Interviewer: How does a binder cover a surface where aromatic and sulfur-containing side chains lie beside charged ones? That is the problem posed by this site on a DUF4920 domain-containing protein from Robiginitalea.

The target sequence is: MYCALLLVLLVPGSAFTQSGADFLAVGAPIAEARAIGADDAPEAARLFDGLQARDSVRSVFRARVVDVCQAKGCWMRLALPEGEPVMVRFKDYGFFVPKDIAGQEVVVSGVAFISEVSEEERRHLAADAGKPEEEIRLIRGVSREPGFEAEGVRIYH

The starting minibinder is: QPKYTAFEAMERLAKEGKLPERGRKLLEEFKRDGRYKKDPTAILDRLLRAGDFELFDLVMDYMYQ

Predicted structure:
């Protein structure tokens, strides 16, 4: 007669999250700070529209993923209420996101900034996209583009 | 963990005839500036800031093969 008592260590069953807002986290933990939501245009507009070149601001904001790097998930673009999506890179390329999260909601924590893109870089990009030389020759001046360096990401289903 | 640095990946792609002309021009620049060989993120940052996602993905894929 064998009484094999498997001592089930209650591994912190408290580690199981049962909320309807489950998320996948990568990078540094995001504090319970309130995120500036992309679908709340006034807050998102204030974040990037108020920045000058070479300025930055630490922020947490929520947005929907437009597309993701198909190599290793090394960058993503997030929708803004107006204008071009914001390019998100991950600090030091030290963590990545799943490649299949386009259309999902994320919260990012890190540094928001405005990038300047030179006339030469803009022309190079247009050439890479296969645009005709006539169109490339019309490209003039510096472009200012929103960017974000993420230290942590939460990915919602 | 990548098998190659971004610099090594570009050199190998060039040797294999798989690096596009714009990448070969960049590699010549990177060879002249020792920063790109010493800093593990410098090349990737340069490609991402340029918005050259095709070249970025090509290099990244080679790094992790």
């Amino acid at each position: 007669m064998y009484c094999a008592l498997l001592l089930v260590l209650l591994v912190p069953g408290s580690a199981f999250t049962q909320s309807g807002a489950d998320f996948l986290a990568v990078g540094a933990p995001i504090a319970e700070a309130r995120a500036i939501g992309a679908d709340d245009a006034p807050e998102a507009a204030r974040l990037f529209d108020g920045l000058q070149a070479r300025d930055s601001v630490r922020s947490v904001f929520r947005a929907r993923v437009v597309d993701v790097c198909q190599a290793k998930g090394c960058w993503m673009r997030l929708a803004l209420p107006e204008g071009e999506p914001v390019m998100v890179r991950f600090k030091d390329y030290g963590f990545f996101v799943p490649k299949d999260i386009a259309g999902q909601e994320v919260v990012v924590s890190g540094v928001a900034f405005i990038s300047e893109v030179s006339e030469e870089e803009r022309r190079h990009l247009a050439a890479d996209a296969g645009k005709p030389e006539e169109e490339i020759r019309l490209i003039r001046g510096v472009s200012r583009e929103p960017g974000f360096e993420a230290e942590g990401v939460r990915i919602y289903h | 963990q990548p098998k190659y640095t971004a610099f090594e990946a570009m050199e190998r792609l060039a040797k294999e005839g798989k690096l596009p002309e714009r990448g070969r021009k960049l590699l010549e620049e990177f060879k002249r500036d020792g920063r790109y060989k010493k800093d593990p993120t410098a090349i990737l940052d340069r490609l991402l800031r340029a918005g050259d996602f095709e070249l970025f993905d090509l290099v990244m894929d080679y790094m992790y093969q």

Designer: It has to bury greasy groups without stranding charges. Every structure and change in binding here comes from computation, not measurement. Each step mutates the template, the best design so far. Residues we mention up to 65 are the binder's, and higher numbers are the target's.

Interviewer: What does D45F do in helix 4?

Designer: Predicted affinity falls. Asp45 forms a salt bridge with the target's Arg89 and a hydrogen bond to Tyr93. Phenylalanine's side chain can supply neither, a likely cause, though its placement is uncertain.

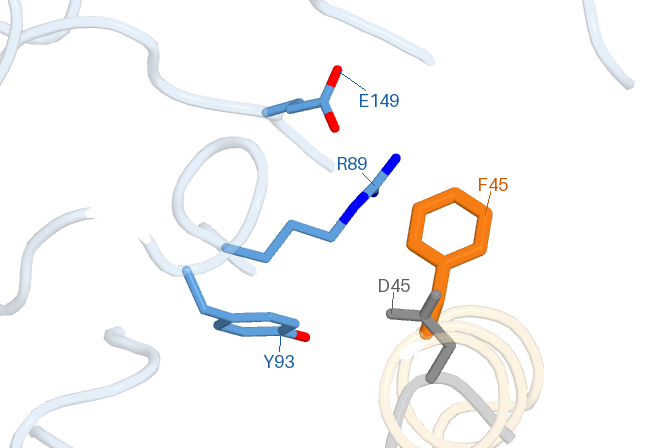
D45F, with the old side chain gray, the new one orange, and target residues Arg89, Tyr93 and Glu149 blue. Each close-up shows one of several predicted models, with close polar atoms joined by dashes; only those that persist from model to model count as bonds in the text.

Interviewer: And M60I, in helix 5?

Designer: It outperforms the template in silico and replaces it. Both side chains rest on Cys74, but the stiffer, branched isoleucine may seat the helix better. Elsewhere, Arg46 gains a salt bridge with Glu121, and Tyr64 a hydrogen bond to the Tyr93 backbone.

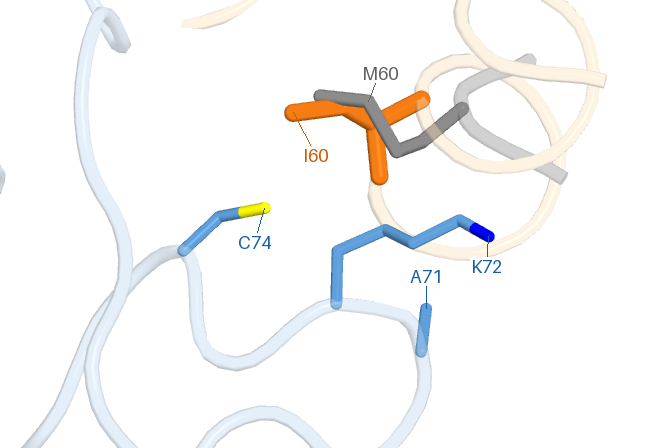
M60I beside target Ala71, Lys72 and Cys74.

Interviewer: What about D57F, on the same helix?

Designer: Predicted binding is much weaker. Asp57 lies against Ala71, whereas the phenylalanine cannot be placed reliably. The ring may be too bulky there.

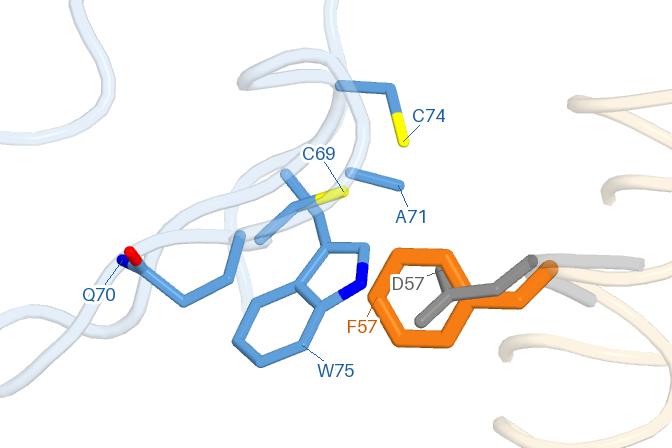
D57F with target Cys69, Ala71 and Trp75.

Interviewer: How does E29L/I60V/Y64E fare?

Designer: It underperforms in silico. In the template, Glu29 in helix 2 grazes His124, Ile60 meets Cys74, and Tyr64 touches Phe96 while bonding to the Tyr93 backbone. No replacement has a dependable position. Lost packing is plausible, but no single mutation can be blamed.

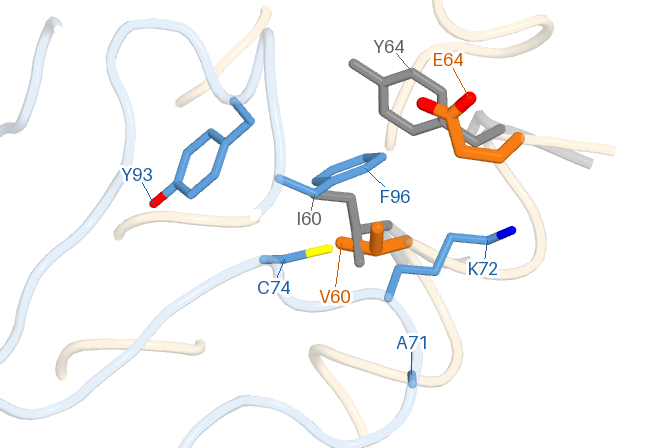
Y64E and I60V near target Cys74, Tyr93 and Phe96.

Interviewer: Back in helix 4, what comes of R46Y?

Designer: Predicted affinity rises, and Tyr46 is carried forward. It trades the Glu121 salt bridge for packing against Leu125 and Asp128, plus a hydrogen bond to Asp128. A ring with a polar tip seems to suit this partly greasy, partly acidic target helix. Asp52 also gains contact with Ala129.

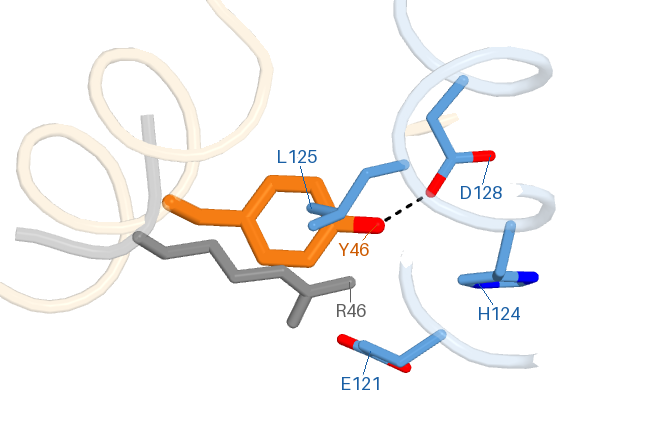
R46Y with target Glu121, Leu125 and Asp128.

Interviewer: And L26M, in helix 2?

Designer: Predicted binding is about the same, so the template stays. Either side chain leans on Asp128. Asp45 loses its backbone hydrogen bond to Tyr93, and Tyr46 its packing against Asp128, without evident cost.

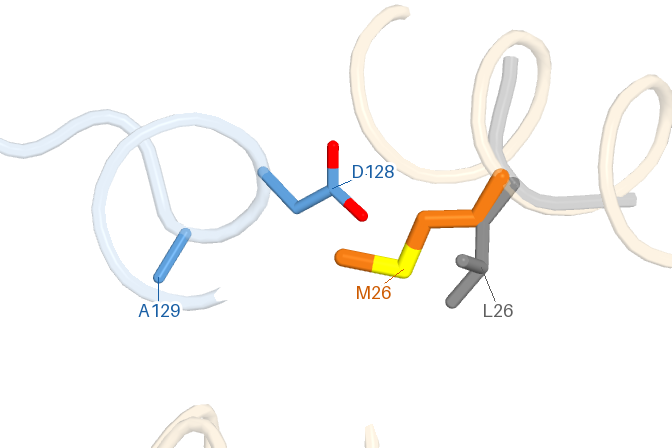
L26M beside target Asp128 and Ala129.

Interviewer: What happens with L48Q, in helix 4?

Designer: The modelled interface deteriorates sharply. Leu48 nestles against Trp75 and Tyr93, while glutamine only brushes them, Met87 and Arg89. A polar amide is probably a poor cover for these aromatic rings.

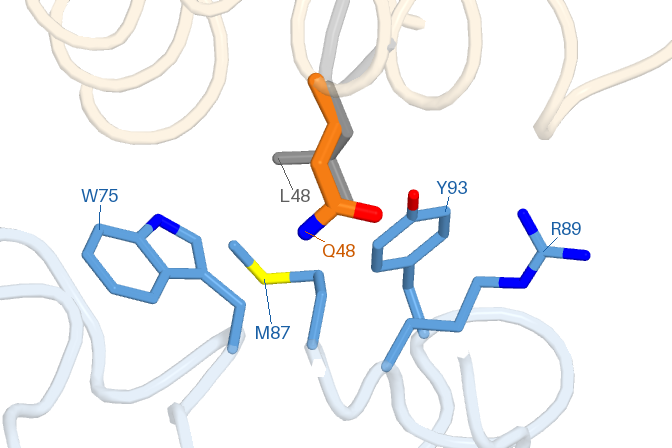
L48Q among target Trp75, Met87, Arg89 and Tyr93.

Interviewer: What does D57F do on the present template?

Designer: Again, predicted affinity falls steeply. Aspartate's contact with Ala71 gives way to a ring with no settled position, so the intervening mutations apparently do nothing to accommodate it.

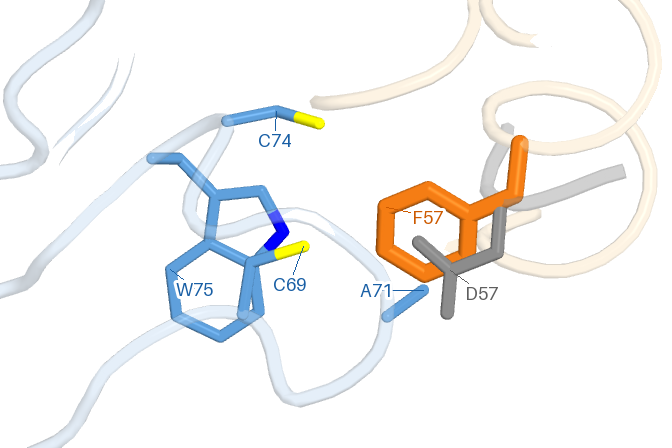
D57F near target Ala71, Cys74 and Trp75.

Interviewer: How about E29A?

Designer: Predicted affinity holds level, and the mutation is not kept. Glu29 sits near the similarly negative Asp128, and alanine makes no lasting contact. Any repulsion relieved seems unimportant.

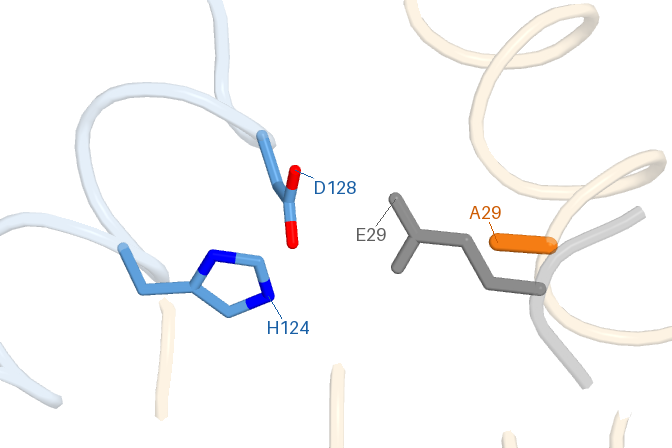
E29A with target His124 and Asp128.

Interviewer: And Y46H?

Designer: It roughly ties in silico, so Tyr46 remains. Histidine loses the packing against Asp128 but keeps that hydrogen bond and the Leu125 contact. A smaller polar ring appears sufficient.

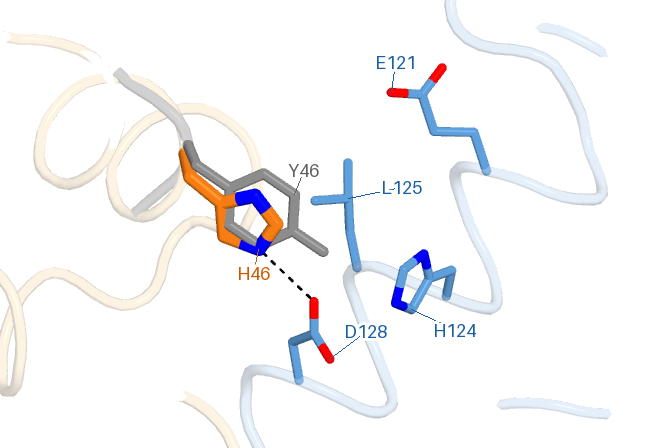
Y46H beside target His124, Leu125 and Asp128.

Interviewer: What follows from D61L, in helix 5?

Designer: The modelled interface improves, giving a new template. Asp61's salt bridge with Lys72 is replaced by leucine packing against Ala71 and Lys72, and Ile60 reaches Tyr93. Lysine has a long hydrocarbon stem, and covering it may be worth more than an ion pair that competes with water.

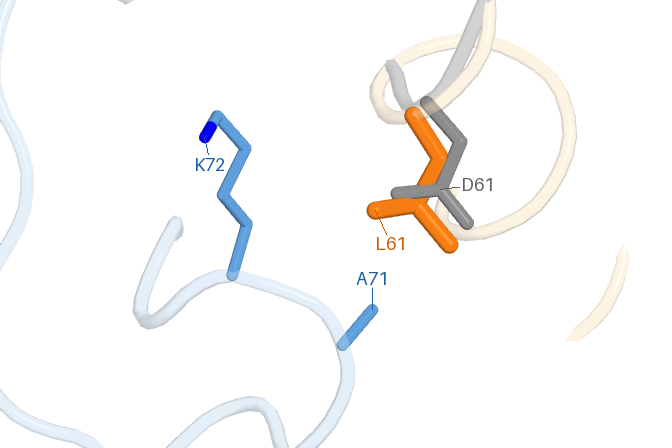
D61L with target Ala71 and Lys72.

Interviewer: And L44S, in helix 4?

Designer: It is predicted to diminish binding greatly. Leu44 lies against Tyr93, while serine's position is unresolved. Small and polar, it probably leaves that ring poorly covered.

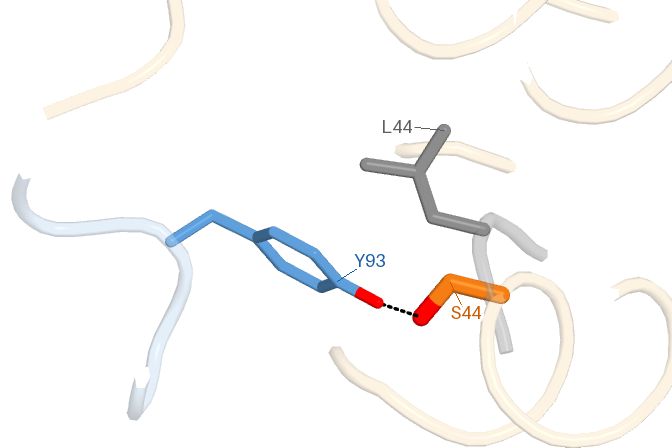
L44S beside target Tyr93.

Interviewer: Where does L26M/R49Q/D52N lead?

Designer: Predicted binding is stronger, and all three mutations enter the template. Met26 keeps leucine's contact with Asp128. In helix 4, Gln49 exchanges arginine's Glu121 salt bridge for packing against Leu125. Asn52, in a loop, retains the Ala129 contact and adds a hydrogen bond to the Asp128 backbone. Arg22 leaves Ala129 to touch Asp128 and Gly130 and bond to the Ala127 backbone. L26M alone was neutral earlier, which hints at the other two, but their shares cannot be separated.

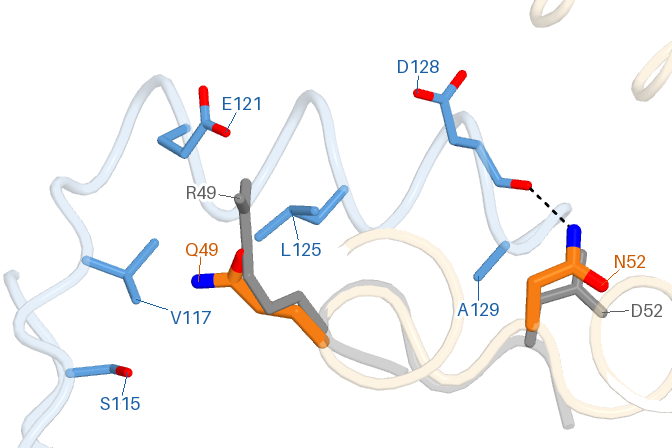
R49Q and D52N near target Glu121, Leu125, Asp128 and Ala129.

Interviewer: What about E29L/D45S/L61T?

Designer: This step underperforms badly in silico. Leu29 removes the charge near Asp128 but finds no steady partner. Ser45 still hydrogen-bonds to Tyr93 but loses the Arg89 salt bridge, and Thr61 only skims Ala71 and Lys72. Arg22 also comes off Asp128. The losses at 45 and 61 are plausible causes, though neither is isolated.

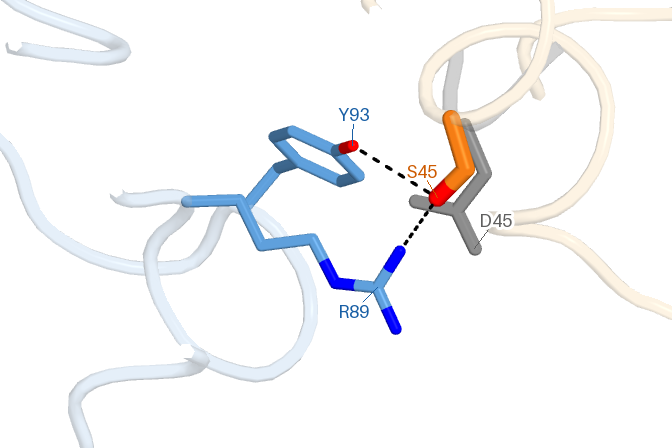
D45S with target Arg89 and Tyr93.

Interviewer: And Q49F/F53N/I60F?

Designer: Predicted affinity falls a long way. Phe49 abandons Leu125 for Met87, Arg89, Phe113 and Ser115. In helix 5, Asn53 keeps Trp75 and bonds to Arg77 but loses Met87, while Phe60 adds Lys72 and Tyr93 to its contacts with Cys74 and Phe96. Arg22 and Tyr46 find new polar interactions, but Arg22 releases Ala127 and Gly130, and Met26 leaves Asp128. With so much gained, the contacts do not readily explain the result. Losing the Phe53 ring or crowding the interface may contribute.

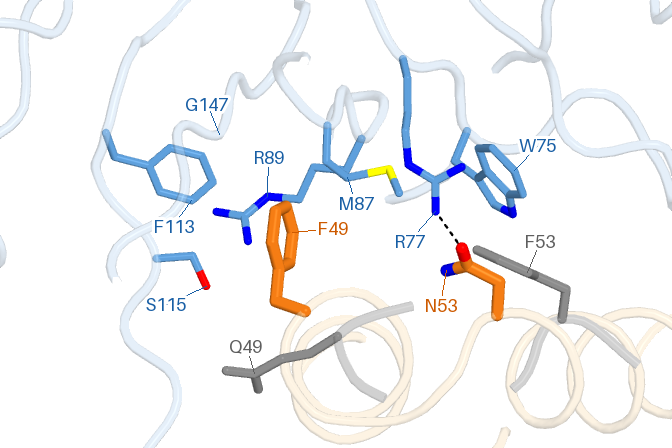
Q49F and F53N among target Trp75, Arg77, Met87, Arg89 and Phe113.

Interviewer: What does R12Q do in helix 1?

Designer: Predicted binding is essentially unchanged, and the template stands. Neither arginine nor glutamine engages the target consistently from there.

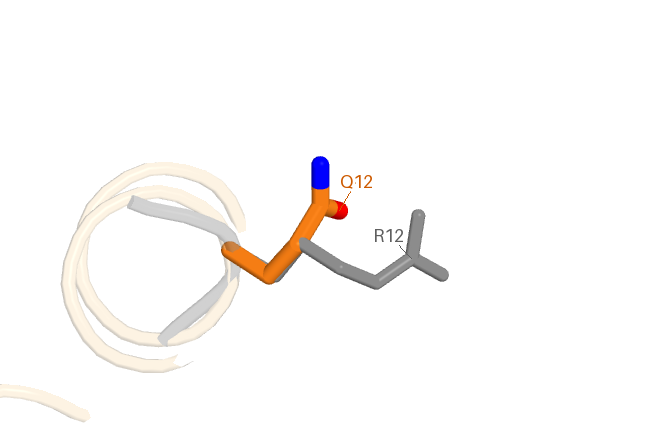
R12Q, with no target residue close enough to draw.

Interviewer: How does L44I/L48V/L61N turn out?

Designer: The modelled interface deteriorates severely. Ile44 still meets Tyr93, but Val48 touches Met87 instead of Trp75 and Tyr93, and Asn61 scarcely reaches Ala71 and Lys72. Tyr93 also loses Phe56's packing and Asp45's backbone hydrogen bond. New contacts from Phe56 to Cys69 and Ile60 to Lys72 apparently fail to compensate. A looser fit around Tyr93 may be the combined effect.

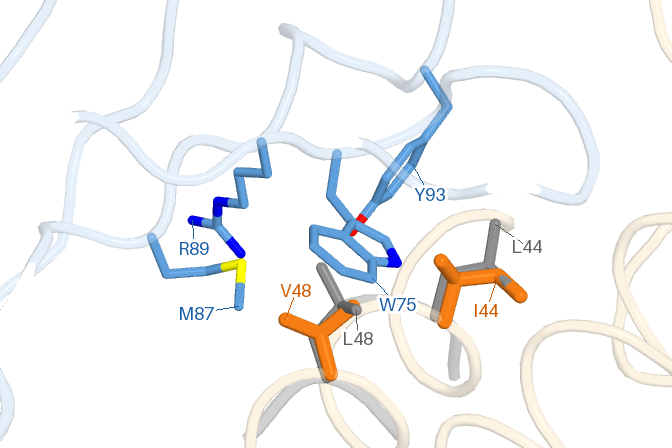
L48V and L44I near target Trp75, Met87 and Tyr93.

Interviewer: Which design comes out best overall?

Designer: The one carrying L26M/R46Y/R49Q/D52N/M60I/D61L. Its predicted binding is far stronger than the starting design's, and its interface is modelled with confidence.

Its sequence is: QPKYTAFEAMERLAKEGKLPERGRKMLEEFKRDGRYKKDPTAILDYLLQAGNFELFDLVILYMYQ

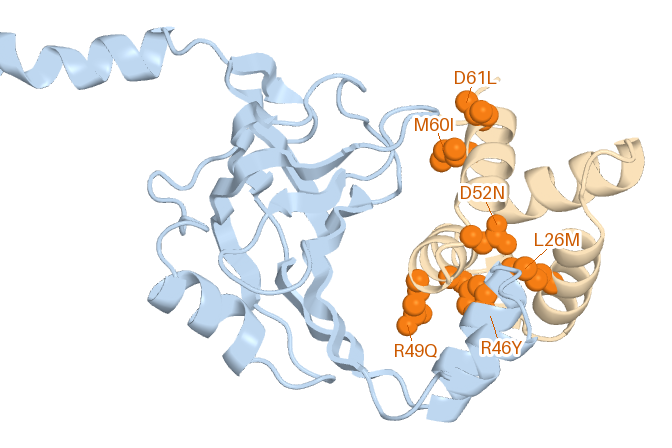
The whole final complex, with the target pale blue, the binder pale orange, and side chains that differ from the start as orange spheres.

Interviewer: So what does this target want from a binder?

Designer: The predictions favor a hydrophobic core, with Leu44, Leu48, Phe53 and Phe56 covering the target's Trp75, Met87 and Tyr93, and Asp45 alongside to pair with Arg89. Along helix 5 they favor aliphatic Ile60 against Cys74 and Leu61 against Ala71 and Lys72, with Tyr64 reaching Phe96. Facing the target helix around Leu125 and Asp128, they favor a hydrogen-bonding ring at 46 and neutral amides at 49 and 52. Support for 49, 52, 53 and 64 comes from combined mutations, and for Phe56 from contacts alone.

They argue against polar side chains at 44 or 48 and phenylalanine at 45 or 57, while the single mutations at 12, 26 and 29 make little difference. Salt bridges need judging individually: designs lacking the one to Arg89 underperform in silico, whereas those to Glu121 and Lys72 can give way to packing with a predicted gain.